# A minibinder against Cytophagales LptC

The target was the LPS export ABC transporter periplasmic protein LptC from Cytophagales, possibly a single domain of it.

Target sequence: MWGCAREEKKPFQRYEGPQEEIFDVGVKYSEKGKVNVEMTTPVQLRYLNGDKVFPDSVNIVFYDSLGTQITTVRSDSGRYDNAKNIYVVTGNVIVVSILKQEYLYTSELNWNPVTRKVYNDKPNRIVRKRTSDVINGTGLDARQDFSEMSLRKVTGIVTMQ

Starting minibinder, 67 residues: MIELNGDGSIKLYKNENGNEVIEIENDLGDITLIFEIEEGSDIVRVIKIEDGKPEIFEFKKSDFDKQ

The two are predicted to dock like this:
Amino acid sequence: MWGCAREEKKPFQRYEGPQEEIFDVGVKYSEKGKVNVEMTTPVQLRYLNGDKVFPDSVNIVFYDSLGTQITTVRSDSGRYDNAKNIYVVTGNVIVVSILKQEYLYTSELNWNPVTRKVYNDKPNRIVRKRTSDVINGTGLDARQDFSEMSLRKVTGIVTMQ
Amino acid sequence: MIELNGDGSIKLYKNENGNEVIEIENDLGDITLIFEIEEGSDIVRVIKIEDGKPEIFEFKKSDFDKQ
Repeated sequence: MWGCAREEKKPFQRYEGPQEEIFDVGVKYSEKGKVNVEMTTPVQLRYLNGDKVFPDSVNIVFYDSLGTQITTVRSDSGRYDNAKNIYVVTGNVIVVSILKQEYLYTSELNWNPVTRKVYNDKPNRIVRKRTSDVINGTGLDARQDFSEMSLRKVTGIVTMQ
Repeated sequence: MIELNGDGSIKLYKNENGNEVIEIENDLGDITLIFEIEEGSDIVRVIKIEDGKPEIFEFKKSDFDKQ
């Protein structure tokens, strides 16, 4: 009988790496029995404190009450702050407001699925395709469906249609 | 068109009547201009606010096509 491996005497080391690694992850948020948000990512790392890291791309789809896709978000990576219940998506963030034909470009976007708000304190560039408007601002607050949005330190042109 | 020069904030939404609203705030957070734009109408309502006193103007959308 081979001997069991026994722990060597060693100093206590706190393991700070992930507890789980899950591939091809999909997360759905629902309200009144209907999916209103779907997030997908190739890899999720979950940590002991409940935090999550998405080291590969993140894709988020927001739906209206009729199940129509209204907004999509993509990023290079992301994380979930469990203590705050906030997702943070980072790197080449692109928001597409499908019905408005608007694109938002930024480096980072916070999403609180409980309050259904998106926000940041980063530079944002909005391109409105119907008018070719380009609007820049540092700091964004919006509803996750982008039905209402505020942009701070704003420059550019807004066409009245 | 509305040209924005970095000193304030913009808020974009649709009101109860379905009209697009553009609110301009200065760097103190005071609303100084409100544009109300009705789809299917050639009227733009502009509310200019100075020292808390609103003044209302109506323009045609074509008035904003001038150089």

The site ran from Glu148 to Gln161 of the target, along a strand and the loop after it, with Arg128 nearby. The binder's N-terminal loop and first strand lay against this stretch, held by backbone hydrogen bonds. Its Ile2, Phe35, Ile37, Val44 and Phe64 gathered around the target's Met160, while its Lys11 and Glu20 formed salt bridges with Glu148 and Arg128, respectively.

All structures and binding outcomes here were computational predictions, and none was measured. Each mutant was built from the best design so far, called the reference, and compared with it. Swaps were always in the binder, and residues numbered 100 or higher belong to the target.

## The paired backbones and the Met160 cluster

The mutant combining I2M, I10N and K61M ranked far lower than the starting design. Ile2 had bonded to the backbone of Val158 and rested against Met160, Ile10 had bonded to Leu151 and packed against Leu151 and Val154, and Lys61 had hydrogen-bonded to the backbone of Gln161. The mutant could not be placed reliably on the target, so its contacts were unknown. Asparagine is a polar substitute for a hydrophobic contact, and methionine lacks lysine's hydrogen-bonding amine, but no swap could be singled out.

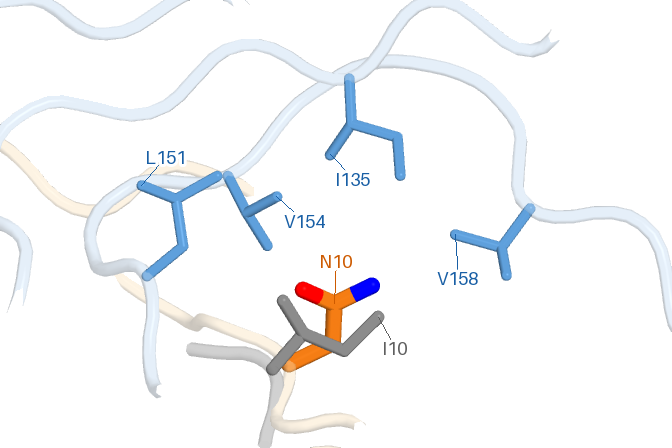
I10N, with the mutant laid onto the earlier design's pose near Ile135, Leu151, Val154 and Val158; in the close-ups, old side chains are gray, new ones orange and target residues blue. Throughout, dashed lines are the polar contacts of just the one model drawn; the text goes by what most predictions agree on, which may be fewer bonds.

I22L, in the binder's second strand, scored below the reference. Ile22 had only grazed Val158 and Met160, whereas Leu22 packed against both. However, the binder's Phe64 lost its own contact with Met160. Leucine branches farther from the backbone than isoleucine, and it may have disturbed an already well-filled cluster.

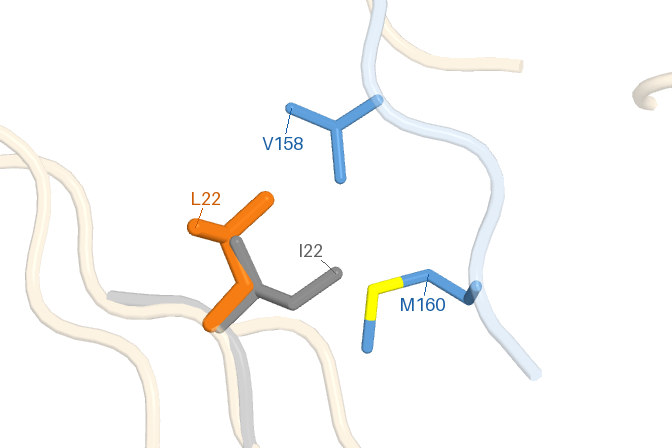
I22L beside the target's Val158 and Met160.

D7E, in the N-terminal loop, ranked about level with the reference and was not kept. Aspartate and glutamate both just brushed Val154. The swap preserved the charge, and the extra methylene found no new partner.

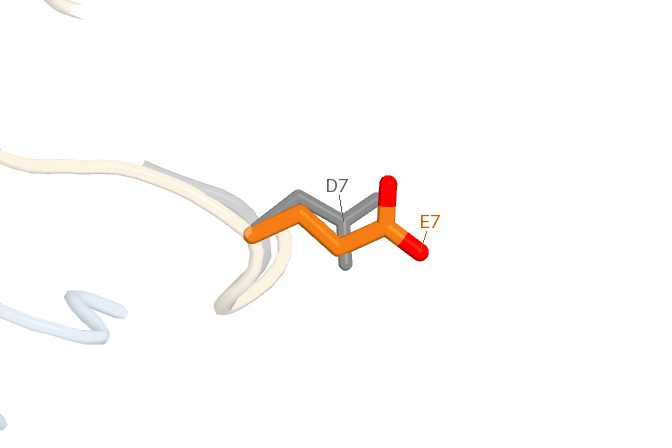
D7E, with no target residue near enough to be drawn.

Together, L12Y, I37D and V44F were predicted to be very harmful. Leu12 had paired with the backbone of Met149 and packed on that residue, while Ile37 and Val44, in the third and fourth strands, had both touched Met160. No trustworthy binding pose emerged for the mutant. A carboxylate in the hydrophobic cluster was a plausible cause, as was crowding by either new ring, and these could not be told apart.

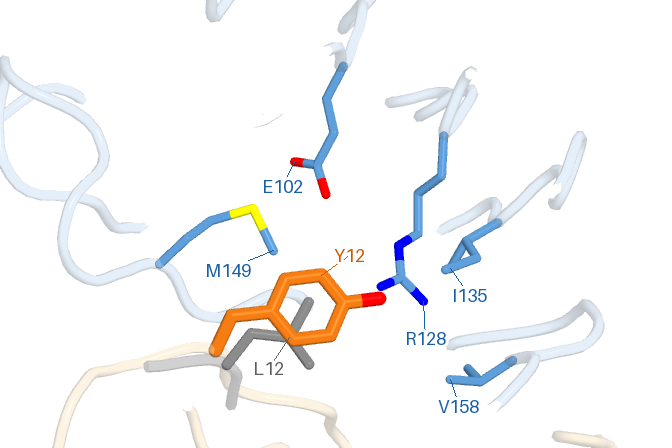
L12Y among the target's Glu102, Arg128, Ile135, Met149 and Val158.

## The loop along Val154 and the first strand

A mutant carrying L4F, G6N and L12T underperformed in silico. Phe4 kept leucine's backbone bond to Gly156 and its packing on Val154 and Thr155, and also reached Val158. Asn6 lost the backbone bond that glycine had made to Val154 and only skimmed the target's loop. Thr12 stayed paired with Met149 but traded packing there for a hydrogen bond to Lys100. Glycine can adopt backbone angles that are harder for other residues, so G6N was a reasonable suspect, although it was not tested alone.

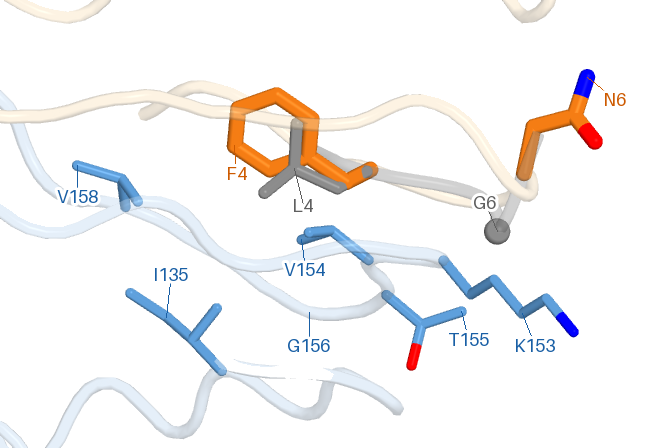
L4F and G6N along the target's Lys153, Val154, Thr155, Gly156 and Val158.

With E3Q, L4A and I10V, the design scored far below the reference. Glu3 had scarcely met Gly156, but Leu4 and Ile10 had both packed on Val154, as well as on Thr155 and Leu151, respectively. The mutant's position on the target was too uncertain to read contacts from. Shrinking both hydrophobic side chains at once may have left too little to cover Val154.

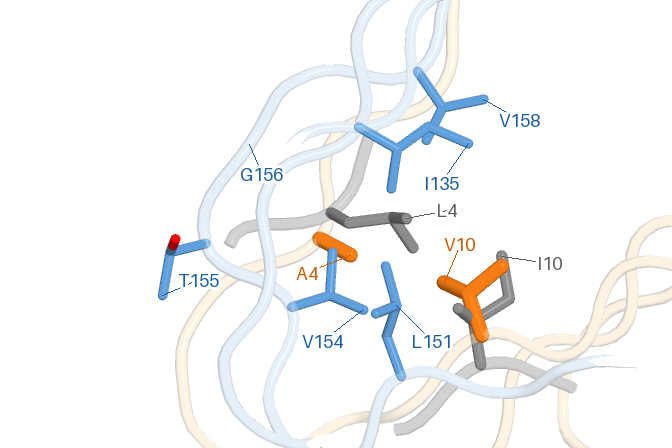
I10V and L4A near the target's Leu151, Val154, Thr155, Gly156 and Val158.

G8Q was predicted to bind more tightly and became the reference. Gln8 made the same backbone bonds to Lys153 and Val154 as glycine had, and the binder's Leu4 no longer packed on Thr155. The contacts did not explain the gain. One possibility was that glutamine, being less flexible in its backbone, helped hold the loop in its pairing shape.

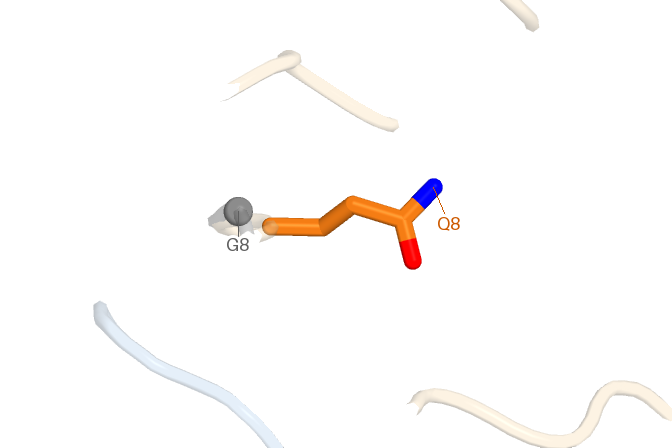
G8Q, with no target residue within drawing range.

N5H scored about the same as the new reference and was set aside. Asn5 had lain lightly against Val154 and Thr155. His5 formed a backbone bond to Val154, and Leu4 regained its packing on Thr155. A longer roster of contacts did not, in this case, mean a better prediction.

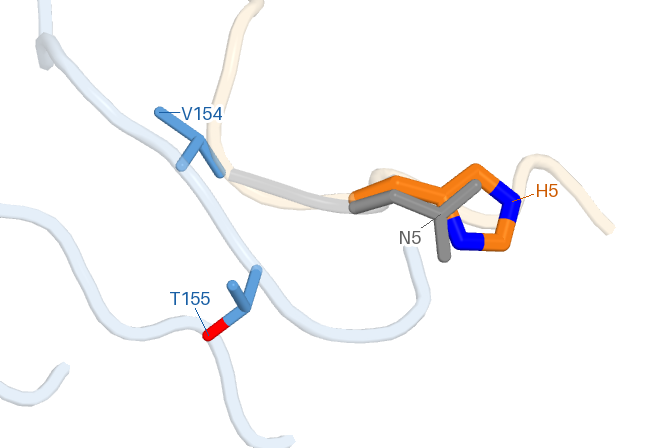
N5H next to the target's Val154 and Thr155.

## The N-terminus and its surroundings

E3Y ranked lower than the reference. Glutamate and tyrosine each made only glancing contact with Gly156 and Ile157, so the contacts offered no explanation. The ring may have added bulk at the edge of the site without finding a surface to bury itself against.

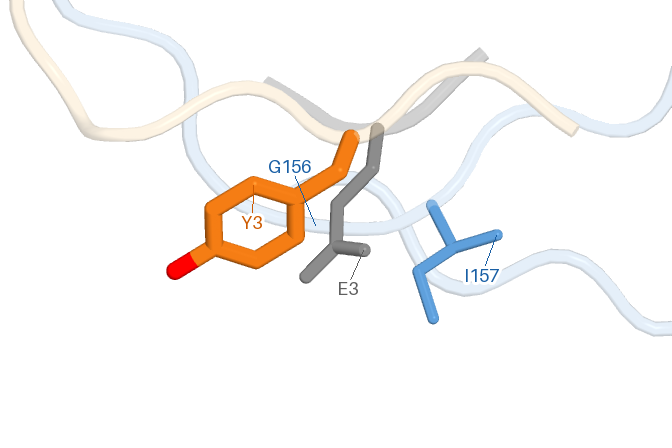
E3Y beside the target's Gly156 and Ile157.

L12I, in the first strand, was predicted to be harmless, though no improvement, and was not adopted. Ile12 kept the backbone bond to Met149 but lost leucine's packing against it. This suggested that the packing was dispensable, at least with a strand-favoring hydrophobic residue in its place, and made its loss a less likely explanation for the earlier mutant containing L12T.

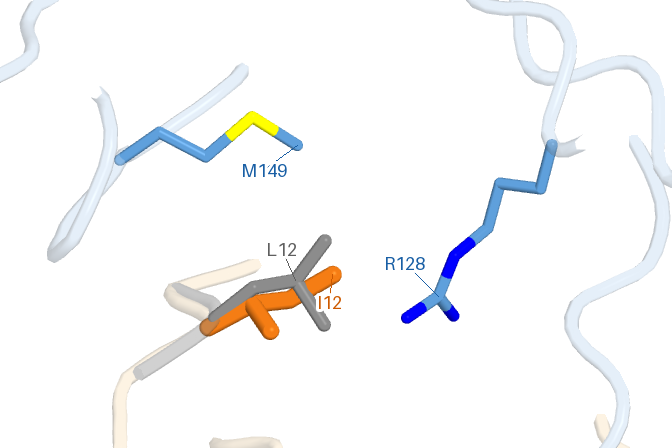
L12I near the target's Arg128 and Met149.

M1S outperformed the reference in silico and was carried forward alongside G8Q. Met1 had packed on Ile157, whereas Ser1 only brushed the stretch from Ile157 to Met160. The gain therefore came without any firmer contact. A small polar residue may suit a partly exposed chain end better than a long hydrophobic one.

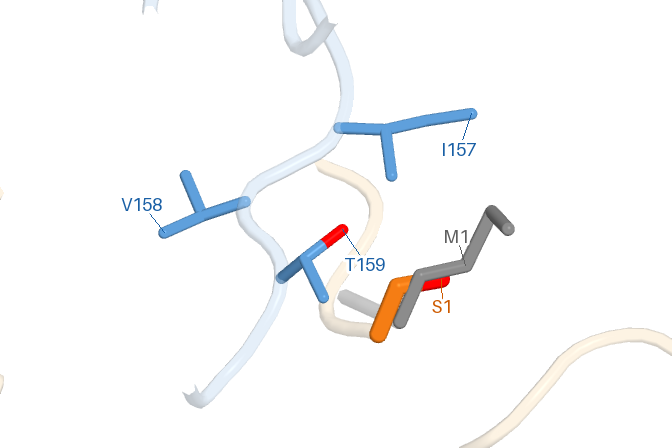
M1S alongside the target's Ile157, Val158 and Thr159.

## Around Met160 and Arg128

I22E was predicted to bind much more weakly. In place of isoleucine's light touch on Val158 and Met160, Glu22 formed a salt bridge with Arg128, and the binder's Ile2 came away from Met160. The ion pair apparently could not pay for a charge at the rim of the hydrophobic cluster. Both swaps at position 22 had cost another binder residue its hold on Met160, suggesting that Ile22 helped organize the cluster despite touching the target so little.

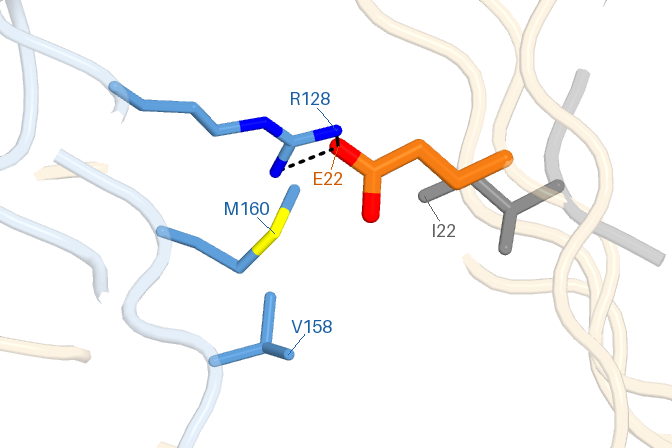
I22E among the target's Arg128, Val158 and Met160.

The combination of F59Y, F64Y and K66E scored above the reference and replaced it. Tyr64 packed on Met160 as phenylalanine had. Position 59, in the fifth strand, and position 66, in the C-terminal loop, had no stable contact with the target before or after. The added hydroxyls or the reversed charge might have suited the binder's own surface, but the contacts showed no cause, and the credit belonged to the group.

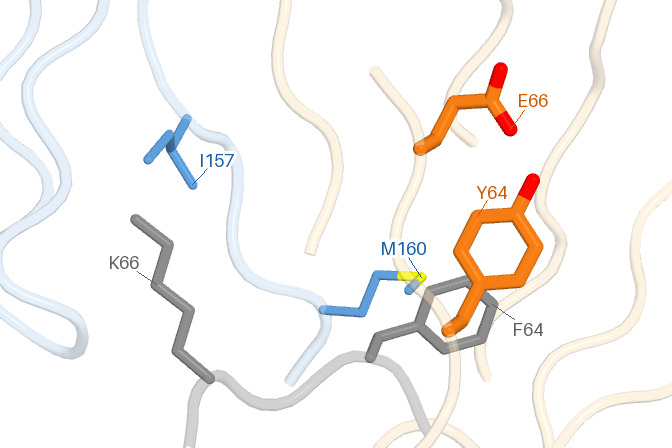
F64Y and K66E, with the target's Ile157 and Met160.

K11R, L12F and F35W, made together, were predicted to be harmful. Arg11 kept the salt bridge to Glu148 but not lysine's packing there, and Phe12 retained both the backbone bond and the packing at Met149. Trp35 extended phenylalanine's contact with Met160 to Val158 and Thr159. Elsewhere, Leu4 gained packing on Thr155 and Ile10 on Val158, but Ile2 left Met160, Glu20 lost its salt bridge to Arg128, and Lys61 lost its bond to Gln161. The larger side chains seemed to have shifted the interface, with no way to assign the effect to one of them.

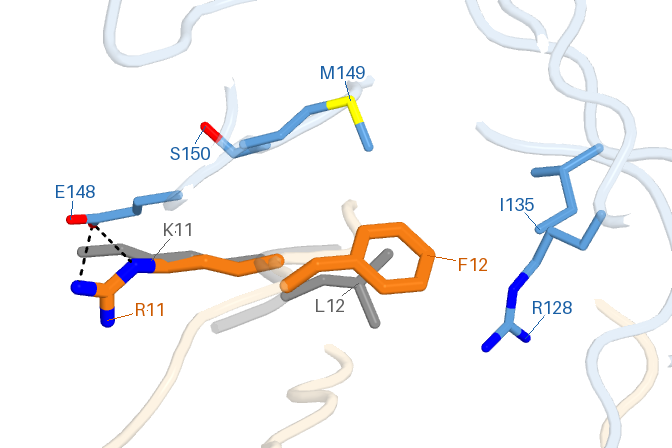
L12F and K11R near the target's Arg128, Glu148, Met149 and Ser150.

## Position 10 and the periphery

I10L ranked alongside the reference and was not retained. Ile10 in this reference bonded to the backbone of Leu151 and packed on Val154, and Leu10 kept only the bond. A hydrophobic side chain of the same size appeared to be tolerated even with a looser fit.

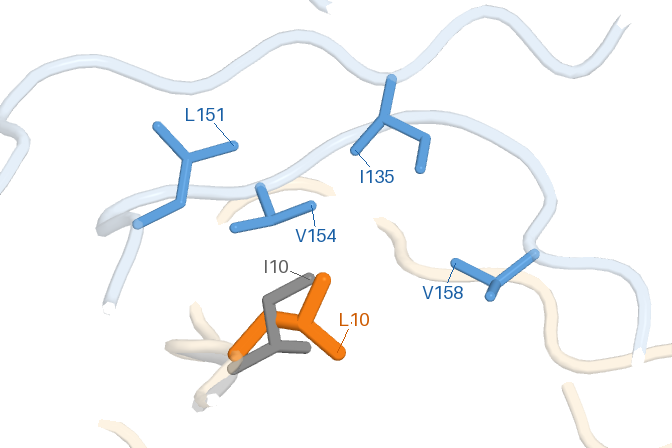
I10L facing the target's Ile135, Leu151, Val154 and Val158.

L33T, in the third strand, was predicted to be neutral, leaving the reference unchanged. Neither leucine nor threonine made lasting contact with the target. Threonine sits well in strands, which may have helped the binder accept the smaller, more polar residue.

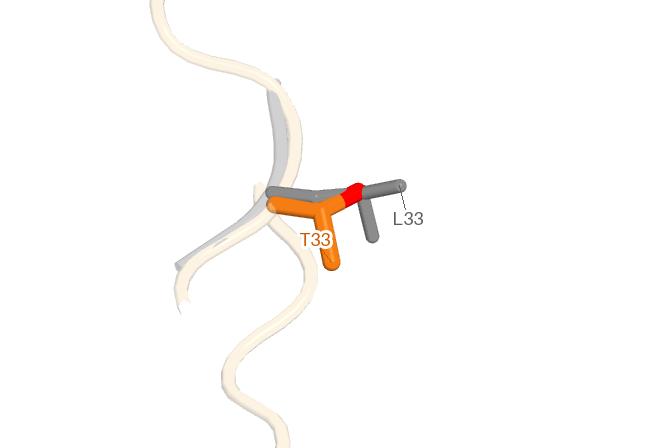
L33T, with no target residue close enough to appear.

The mutant with E3K, I10L and N19F scored roughly level with the reference and was not kept. Glu3 packed on Ile157 in this reference, and Lys3 did likewise despite its opposite charge. Leu10 kept both the bond to Leu151 and, this time, the packing on Val154. Position 19, in the second strand, had no consistent target contact as either residue. The result suggested that a negative charge was not essential at position 3.

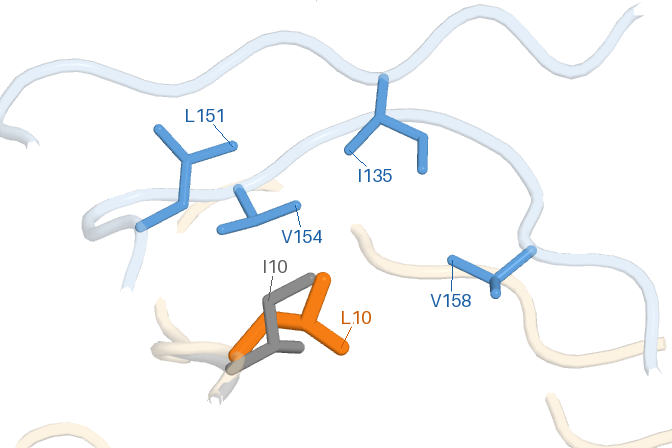
I10L in this combined mutant, near the target's Ile135, Leu151, Val154 and Val158.

## The whole interface

The best design carried M1S, G8Q, F59Y, F64Y and K66E. It ranked far higher than the starting design, and its interface was predicted with confidence.

Final sequence: SIELNGDQSIKLYKNENGNEVIEIENDLGDITLIFEIEEGSDIVRVIKIEDGKPEIFEYKKSDYDEQ

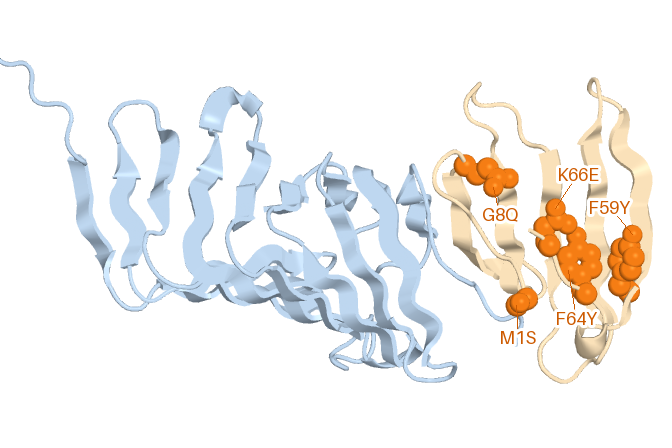
The whole final complex, with the target in pale blue, the binder in pale orange and the side chains that differ from the start as orange spheres.

For this target, the predictions favored a binder that followed the backbone from Met149 to Val158, hydrogen-bonding through positions 2, 4, 6, 8, 10 and 12. The preferred design had glycine at 6, glutamine at 8 and a small polar residue at 1. Medium-sized aliphatic side chains suited the face around Val154 and Met149, with leucine at 4 and either leucine or isoleucine at 10 and 12.

Around the target's Met160, the predictions favored a hydrophobic cluster of Ile2, Phe35, Ile37, Val44 and an aromatic residue at 64, with Ile22 at its rim. Polar contacts completed the interface: Lys11 with Glu148, Glu20 with Arg128, and Lys61 with the backbone of Gln161.

The calculations disfavored leucine or glutamate at 22 and tyrosine at 3. Less certainly, because the swaps came in groups, they argued against charge or extra bulk in the Met160 cluster, asparagine at 6 or 10, and shrinking positions 4 and 10 together. The favored swaps added no firm contact with the target, while mutants that won new contacts at the expense of existing ones ranked lower.